# Changing a nanobody against poxvirus interleukin-18-binding protein

Target, interleukin-18-binding protein from Chordopoxvirinae: MRILFLIAFMYGCVHPYVNADEIKCPNLNIVTSSGEFRCTGCVKFMPNFSYMYWLAKDMRSDEDAKFIEHLGEGIKEDETVSTIDGRIVTLQKVLHVTDTNKFDNYRFTCVLTTIDGVSKKNIWLK

Starting nanobody (VHH): EVQLVESGGGVVQPGGSLRLSCAASGFTFSTSIMYWYRQAAGIERELIASIAPGGKTPYVDSVKGRFTISRDNSENTMYLQMNSLRAEDTGLYYCAAWGIKGDKFYYYWGQGTLVTVSS

Predicted complex (target, then binder):
Amino acid sequence: MRILFLIAFMYGCVHPYVNADEIKCPNLNIVTSSGEFRCTGCVKFMPNFSYMYWLAKDMRSDEDAKFIEHLGEGIKEDETVSTIDGRIVTLQKVLHVTDTNKFDNYRFTCVLTTIDGVSKKNIWLK
Amino acid sequence: EVQLVESGGGVVQPGGSLRLSCAASGFTFSTSIMYWYRQAAGIERELIASIAPGGKTPYVDSVKGRFTISRDNSENTMYLQMNSLRAEDTGLYYCAAWGIKGDKFYYYWGQGTLVTVSS
Repeated sequence: MRILFLIAFMYGCVHPYVNADEIKCPNLNIVTSSGEFRCTGCVKFMPNFSYMYWLAKDMRSDEDAKFIEHLGEGIKEDETVSTIDGRIVTLQKVLHVTDTNKFDNYRFTCVLTTIDGVSKKNIWLK
Repeated sequence: EVQLVESGGGVVQPGGSLRLSCAASGFTFSTSIMYWYRQAAGIERELIASIAPGGKTPYVDSVKGRFTISRDNSENTMYLQMNSLRAEDTGLYYCAAWGIKGDKFYYYWGQGTLVTVSS
């Protein structure tokens, strides 16, 4: 796994060799339990400039997806929880859907936005 | 069509202030993540600040305490208040955004506005 990063230096290459020694962030993962959706992701590059959040889209509407705070009662998003482990930061963000009738046609999306790109994963109530 | 248009650059003395604006159109601004970058001559672009709709506003150390990023969703505009300007703040300032249009994410750049700090 970490074997190849030394080869670039032996050939007189001056740029850093990107290799298997860097921890790769897995794809976003959502765990569901009793009206909660817990999204987990990680960031290794400039984590202070990364944002994890939930969006919700009414699939019967042409309107764009909205932040949870714009949806009123029956749904709540917790604060992002972060854990630092060496060069990576693990992020978690929990969505609570308490009014399942109000939101039964909605798609929910966990988003991790970084300066390098966007990761997302969709989930539905049923 | 998506556009990001910076304005507010100019020439200012050391210790002075400028307020930059980034006007956005063509995507849903209220859900966008916005960024300010700068680029001095001969150097790669440097991220300096960002802002999410939820209010987190990180800064790089070189501008912390001197620059303030903000947004006005009713005007689809992001701002950068730049105080206590120094010669090393001279450069071309760009806004950038992850914007949401429909259910897709797009990354956009402005054209830049020039800030010159000299006596």

Residues are numbered sequentially along each chain, not by an antibody scheme. All structures and binding outcomes here are computer predictions, not measurements.

On one side of the site, target Asn48, Phe49 and Tyr51 meet the binder's CDR2 and nearby framework. CDR3 lies across target strand residues including Leu55, Val111, Thr113 and Val118, and reaches Arg107. CDR1 meets a target loop bearing Asp64, Ala65 and Phe67.

Each variant is made from, and compared with, the parent sequence, meaning the best design so far.

## 1. A52W

The predicted effect of A52W on binding is strongly detrimental. Binder Ala52 rests against target Tyr51, whereas the tryptophan variant has no reliable placement on the target. A bulky indole probably cannot fit where a methyl group sits.

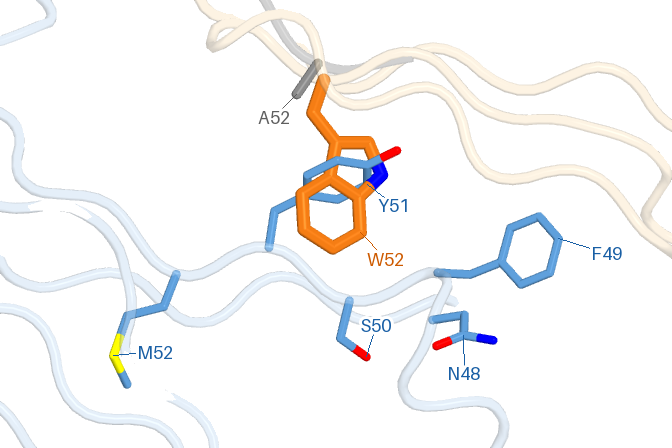
A52W laid onto the earlier pose, with the old side chain gray, the new one orange and target residues, including Phe49 and Tyr51, blue. In every panel, a dashed line is a polar contact in that particular model; some don't hold up in repeat predictions, and the text doesn't count them.

## 2. T31N/P58G

The T31N/P58G variant's affinity is estimated to be lower than the parent sequence's. Binder Asn31 keeps threonine's contact with target Phe67 and adds a hydrogen bond to the Ala65 backbone. Binder Gly58 trades proline's packing against target Asn48 and Phe49 for a backbone hydrogen bond to Tyr51. The binder shifts, and its Lys56 and Asp103 lose hydrogen bonds. Removing the rigid ring may be the cost, but neither change is isolated.

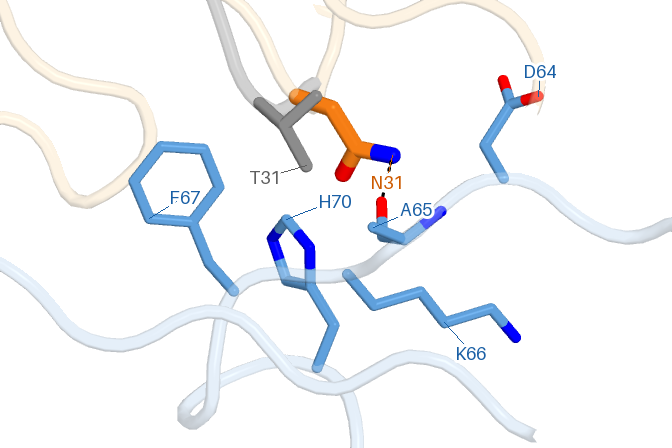
T31N beside target Asp64, Ala65 and Phe67.

## 3. A52E/D103Q

For A52E/D103Q, predicted affinity versus the parent sequence is much lower. No dependable complex emerges. Glutamate puts bulk and charge where binder Ala52 meets target Tyr51, and neutral glutamine cannot keep binder Asp103's salt bridge to target Arg107. Either could be responsible.

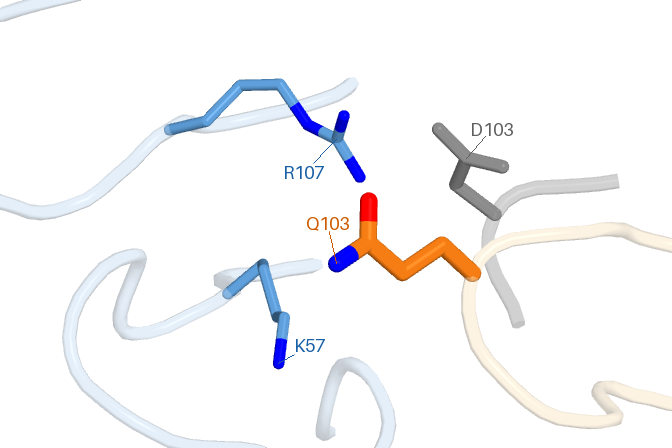
D103Q with target Lys57 and Arg107.

## 4. I100F/G102N

Relative to the parent sequence, I100F/G102N makes the modelled interaction stronger, and both changes carry forward. Binder Ile100 touches only target Leu55, while Phe100 also reaches Asp64 and Ala65. Binder Asn102 merely grazes target Asp64, which loses its hydrogen bonds to binder Thr28 and the Gly102 backbone. Binder Phe105 exchanges target Lys120 for Tyr53. The broader aromatic side chain at 100 plausibly helps, though the credit belongs to the pair.

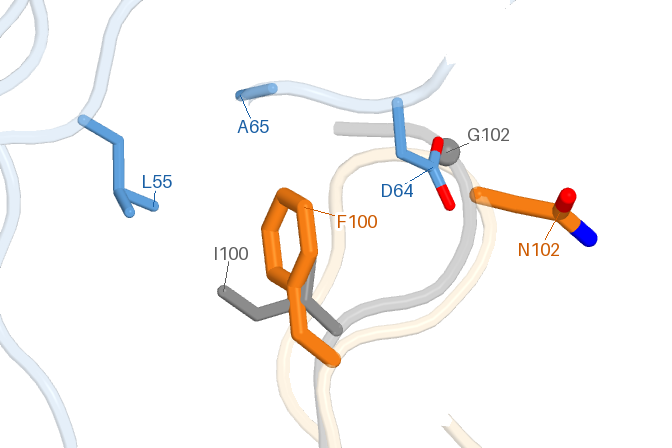
I100F/G102N with target Leu55, Asp64 and Ala65.

## 5. P58N

For P58N, we'd expect weaker binding than the parent sequence's. Binder Asn58 retains proline's contacts with target Asn48 and Phe49 and adds a hydrogen bond to the Asn48 backbone. The contacts do not explain the loss; perhaps proline's rigidity or nonpolar ring matters more.

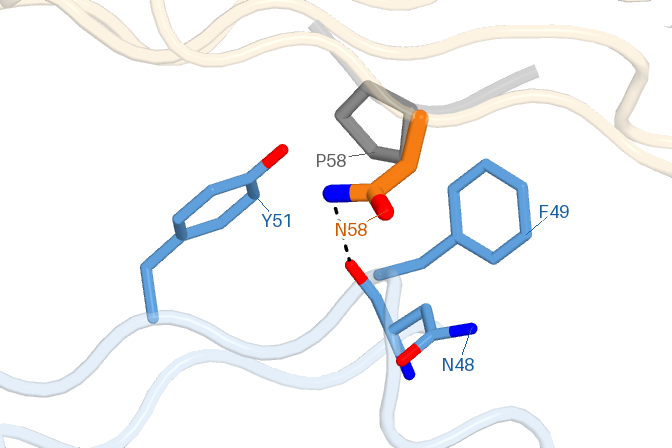
P58N with target Asn48, Phe49 and Tyr51.

## 6. P58L/N102G

The computed effect of P58L/N102G on binding is severely detrimental, with no trustworthy bound arrangement. Binder position 102, only brushing target Asp64, returns to a glycine that the starting design accommodates. Suspicion therefore falls on leucine, which may fit poorly where binder Pro58 meets target Asn48 and Phe49, but it is not tested alone.

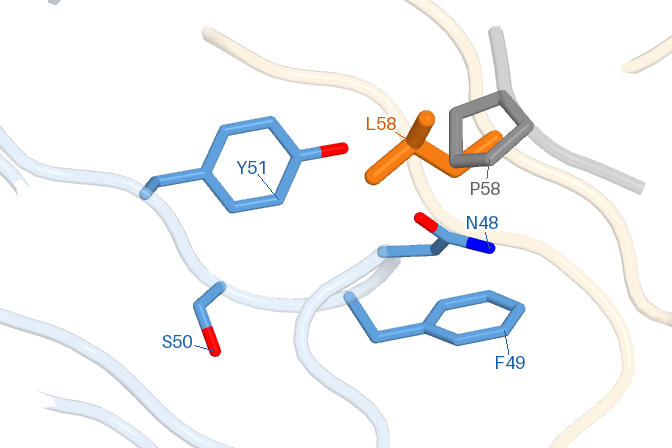
P58L with target Asn48, Phe49, Ser50 and Tyr51.

## 7. T31R

The T31R variant's affinity is estimated to be close to that of the parent sequence. Binder Arg31 lies against target Phe67, as threonine does, and its charge finds no partner. The parent sequence keeps Thr31.

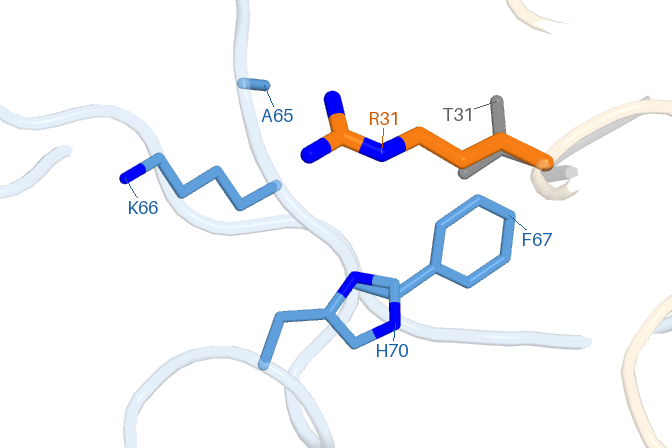
T31R with target Ala65, Lys66, Phe67 and His70.

## 8. S50W

For S50W, computed affinity falls far below the parent sequence's. Binder Ser50 tucks against target Phe49 and hydrogen-bonds to Tyr51. Tryptophan removes the hydroxyl and probably overfills this space, and the variant cannot be placed with confidence.

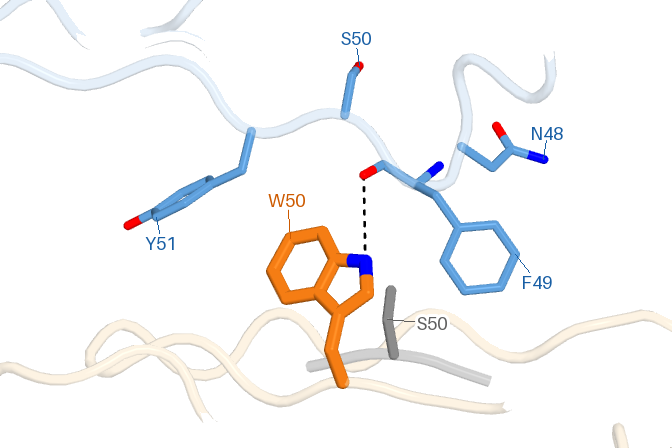
Binder S50W beside target Phe49 and Tyr51.

## 9. W98R

Relative to the parent sequence, W98R makes the predicted interaction much stronger, and it is kept. Binder Trp98 covers target Thr113, Gly117 and Val118 and hydrogen-bonds to the Thr114 backbone; Arg98 retains only the Gly117 contact. Elsewhere, binder Phe100 gains target Phe67, binder Phe105 returns from target Tyr53 to Lys120, and binder Leu47 loses target Met46. Binder Asp103 also approaches the like-charged target Asp64.

These contacts do not readily explain so large a gain. Arginine may let CDR3 settle differently, or its charge may suit a site containing target Asp116.

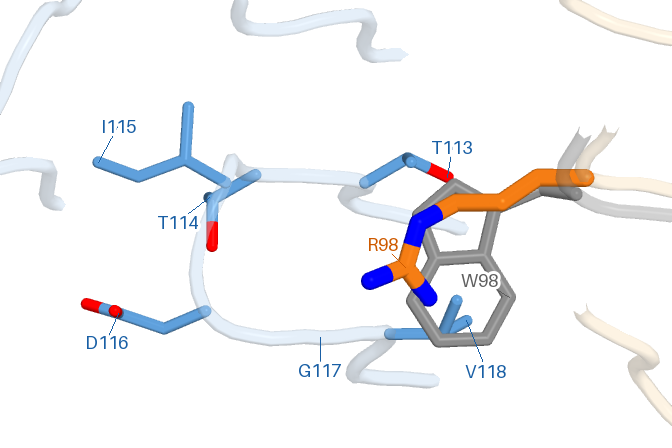
W98R with target Thr113, Asp116, Gly117 and Val118.

## 10. I51L/N102S

For I51L/N102S, we'd expect binding to be weaker than the parent sequence's. Either residue at binder position 51 scarcely reaches target Tyr51. Binder Asn102 now makes a backbone hydrogen bond to target Asp64, which serine preserves. Binder Pro58 gains target Tyr51, while binder Phe100 and Asp103 draw away from target Asp64. The lost Phe100 packing may matter, but the cause is unclear.

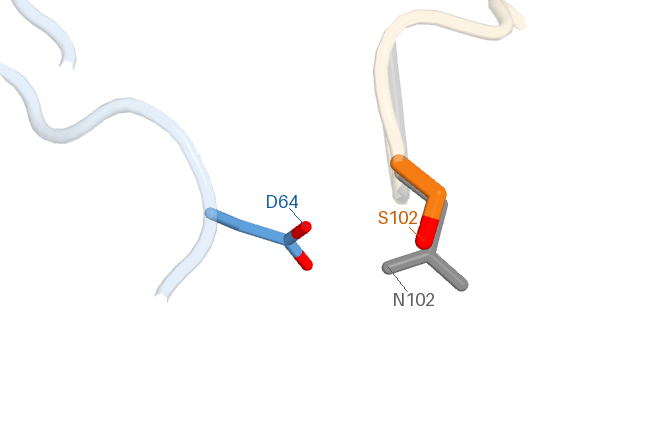
N102S with target Asp64.

## 11. P58K/Y107F

The modelled effect of P58K/Y107F on binding is detrimental. Binder Lys58 keeps proline's contacts, adds target Tyr51 and hydrogen-bonds to the backbone of target Asn48 and Ser50. Neither residue at binder position 107 touches the target consistently. Binder Arg98 gains target Val118, while binder Phe100 loses target Asp64. As with P58N, added hydrogen bonds seem not to compensate for proline, although Y107F could contribute.

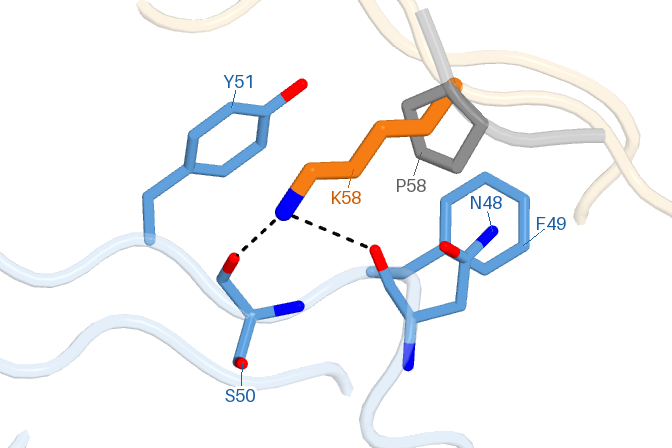
P58K with target Asn48, Phe49, Ser50 and Tyr51.

## 12. T31R

On the current parent sequence, T31R is estimated to raise affinity, and it carries forward. Binder Arg31 keeps threonine's contact with target Phe67, and now adds a salt bridge to Asp64 and a hydrogen bond to the Ala65 backbone. The only sequence difference from variant 7 is W98R, which presumably adjusts the interface so that Arg31 can reach these partners.

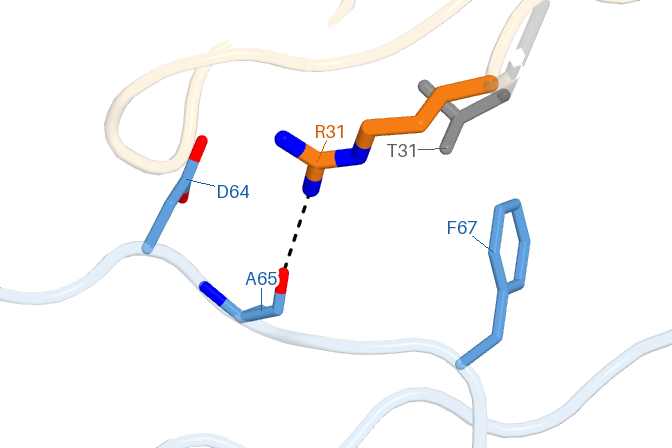
T31R with target Asp64, Ala65 and Phe67.

## 13. S50I/N102T

For S50I/N102T, predicted affinity is much lower than the parent sequence's, and no convincing complex forms. Isoleucine cannot reproduce binder Ser50's hydrogen bond to target Tyr51. Branched threonine might also disturb the backbone through which binder Asn102 bonds to target Asp64.

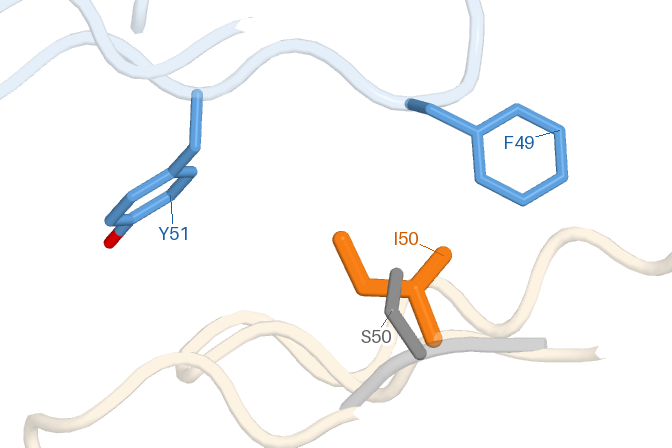
Binder S50I with target Phe49 and Tyr51.

## 14. S50I

Relative to the parent sequence, S50I alone makes the computed interaction much weaker. Binder Ile50 still touches target Phe49 but loses the hydrogen bond to Tyr51. The nanobody shifts, breaking its Arg31 salt bridge to target Asp64 and its Lys56 hydrogen bond to target Asn48. This change could by itself account for variant 13. Together with S50W, it suggests a need for small size, a hydroxyl or both.

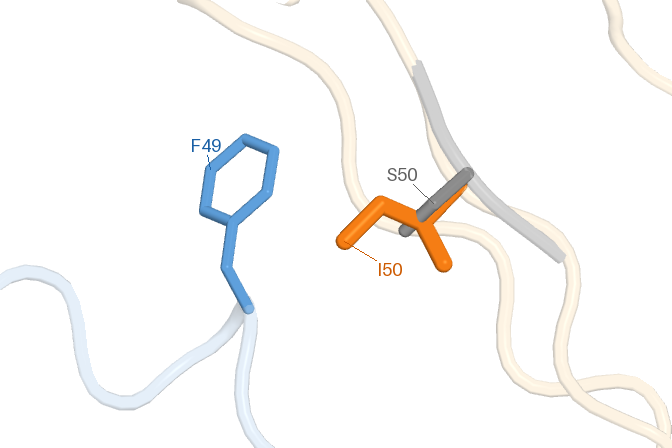
Binder S50I beside target Phe49, with the old binder laid onto the new pose.

## 15. F105M

For F105M, we'd expect far weaker binding than the parent sequence's. Binder Phe105 rests on target Val111, Val118 and Lys120, and methionine loses Val111. Binder Arg98 gains a hydrogen bond to the target Thr114 backbone, but binder Arg31 loses its salt bridge and binder Phe100 leaves target Phe67. A flat, rigid ring probably steadies CDR3 better than a flexible chain.

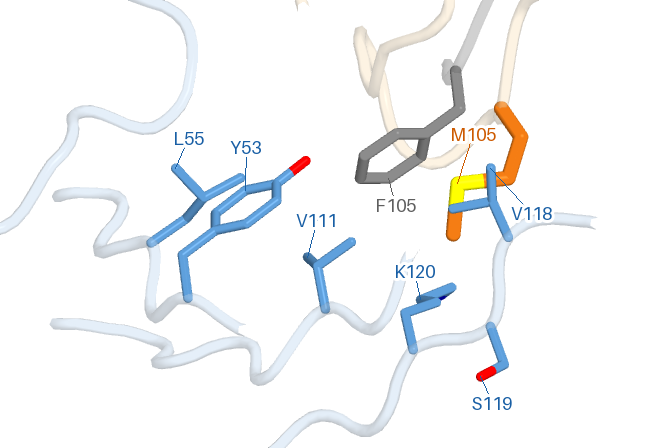
F105M with target Val111, Val118 and Lys120.

## 16. R31K/R98L

The predicted effect of R31K/R98L on binding is strongly detrimental. Binder Lys31 keeps the contacts with target Ala65 and Phe67 but, despite its charge, loses the Asp64 salt bridge. Binder Leu98 touches target Thr113 and Val118 instead of Gly117. The binder shifts, its Phe100 leaves target Ala65 and Phe67, and its Lys56 loses the bond to target Asn48. Both arginines were individually beneficial when adopted, so either replacement could contribute.

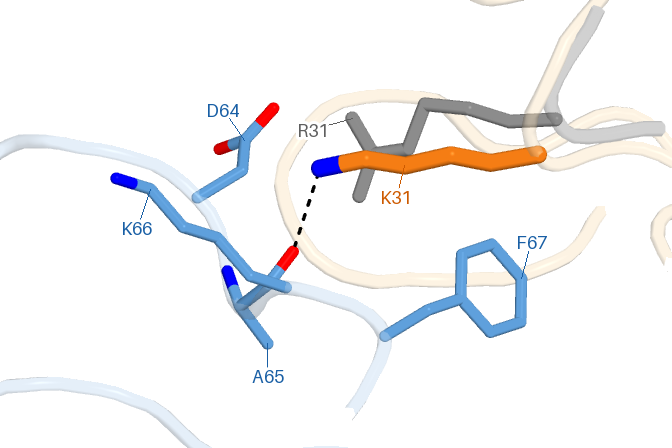
R31K with target Asp64, Ala65 and Phe67.

## The resulting design

The best design overall is variant 12, carrying T31R/W98R/I100F/G102N. It has a confidently modelled interface and is predicted to bind far better than the starting nanobody.

Final sequence: EVQLVESGGGVVQPGGSLRLSCAASGFTFSRSIMYWYRQAAGIERELIASIAPGGKTPYVDSVKGRFTISRDNSENTMYLQMNSLRAEDTGLYYCAARGFKNDKFYYYWGQGTLVTVSS

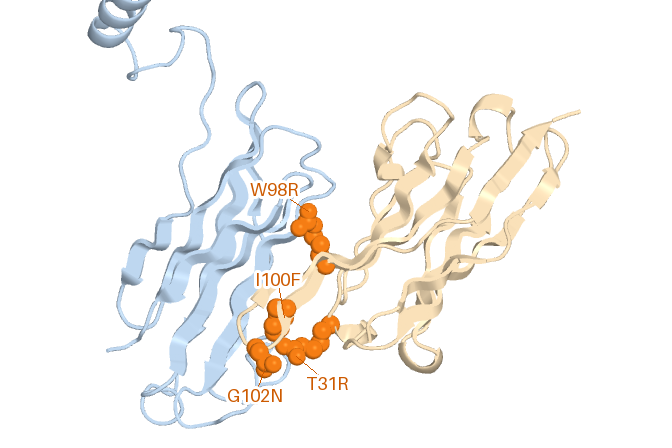
The final complex, with the target pale blue, the binder pale orange and side chains that differ from the start as orange spheres.

## What this target wants

Around target Asn48, Phe49 and Tyr51, the predictions favor compact binder residues: hydroxyl-bearing Ser50, small Ala52 and rigid Pro58. Along the target strands and the Asp64 loop, they favor aromatic binder Phe105 and Phe100, the latter supported only as a pair with Asn102. They also favor arginine at binder position 98 and, once that is present, at 31, where it pairs with target Asp64. Binder Asp103 retains its salt bridge to target Arg107, though its contribution is never isolated.

The predictions argue against bulk at binder positions 50 and 52, replacing Pro58 even for extra hydrogen bonds, exchanging the Phe105 ring for methionine, and swapping the two arginines together for lysine and leucine.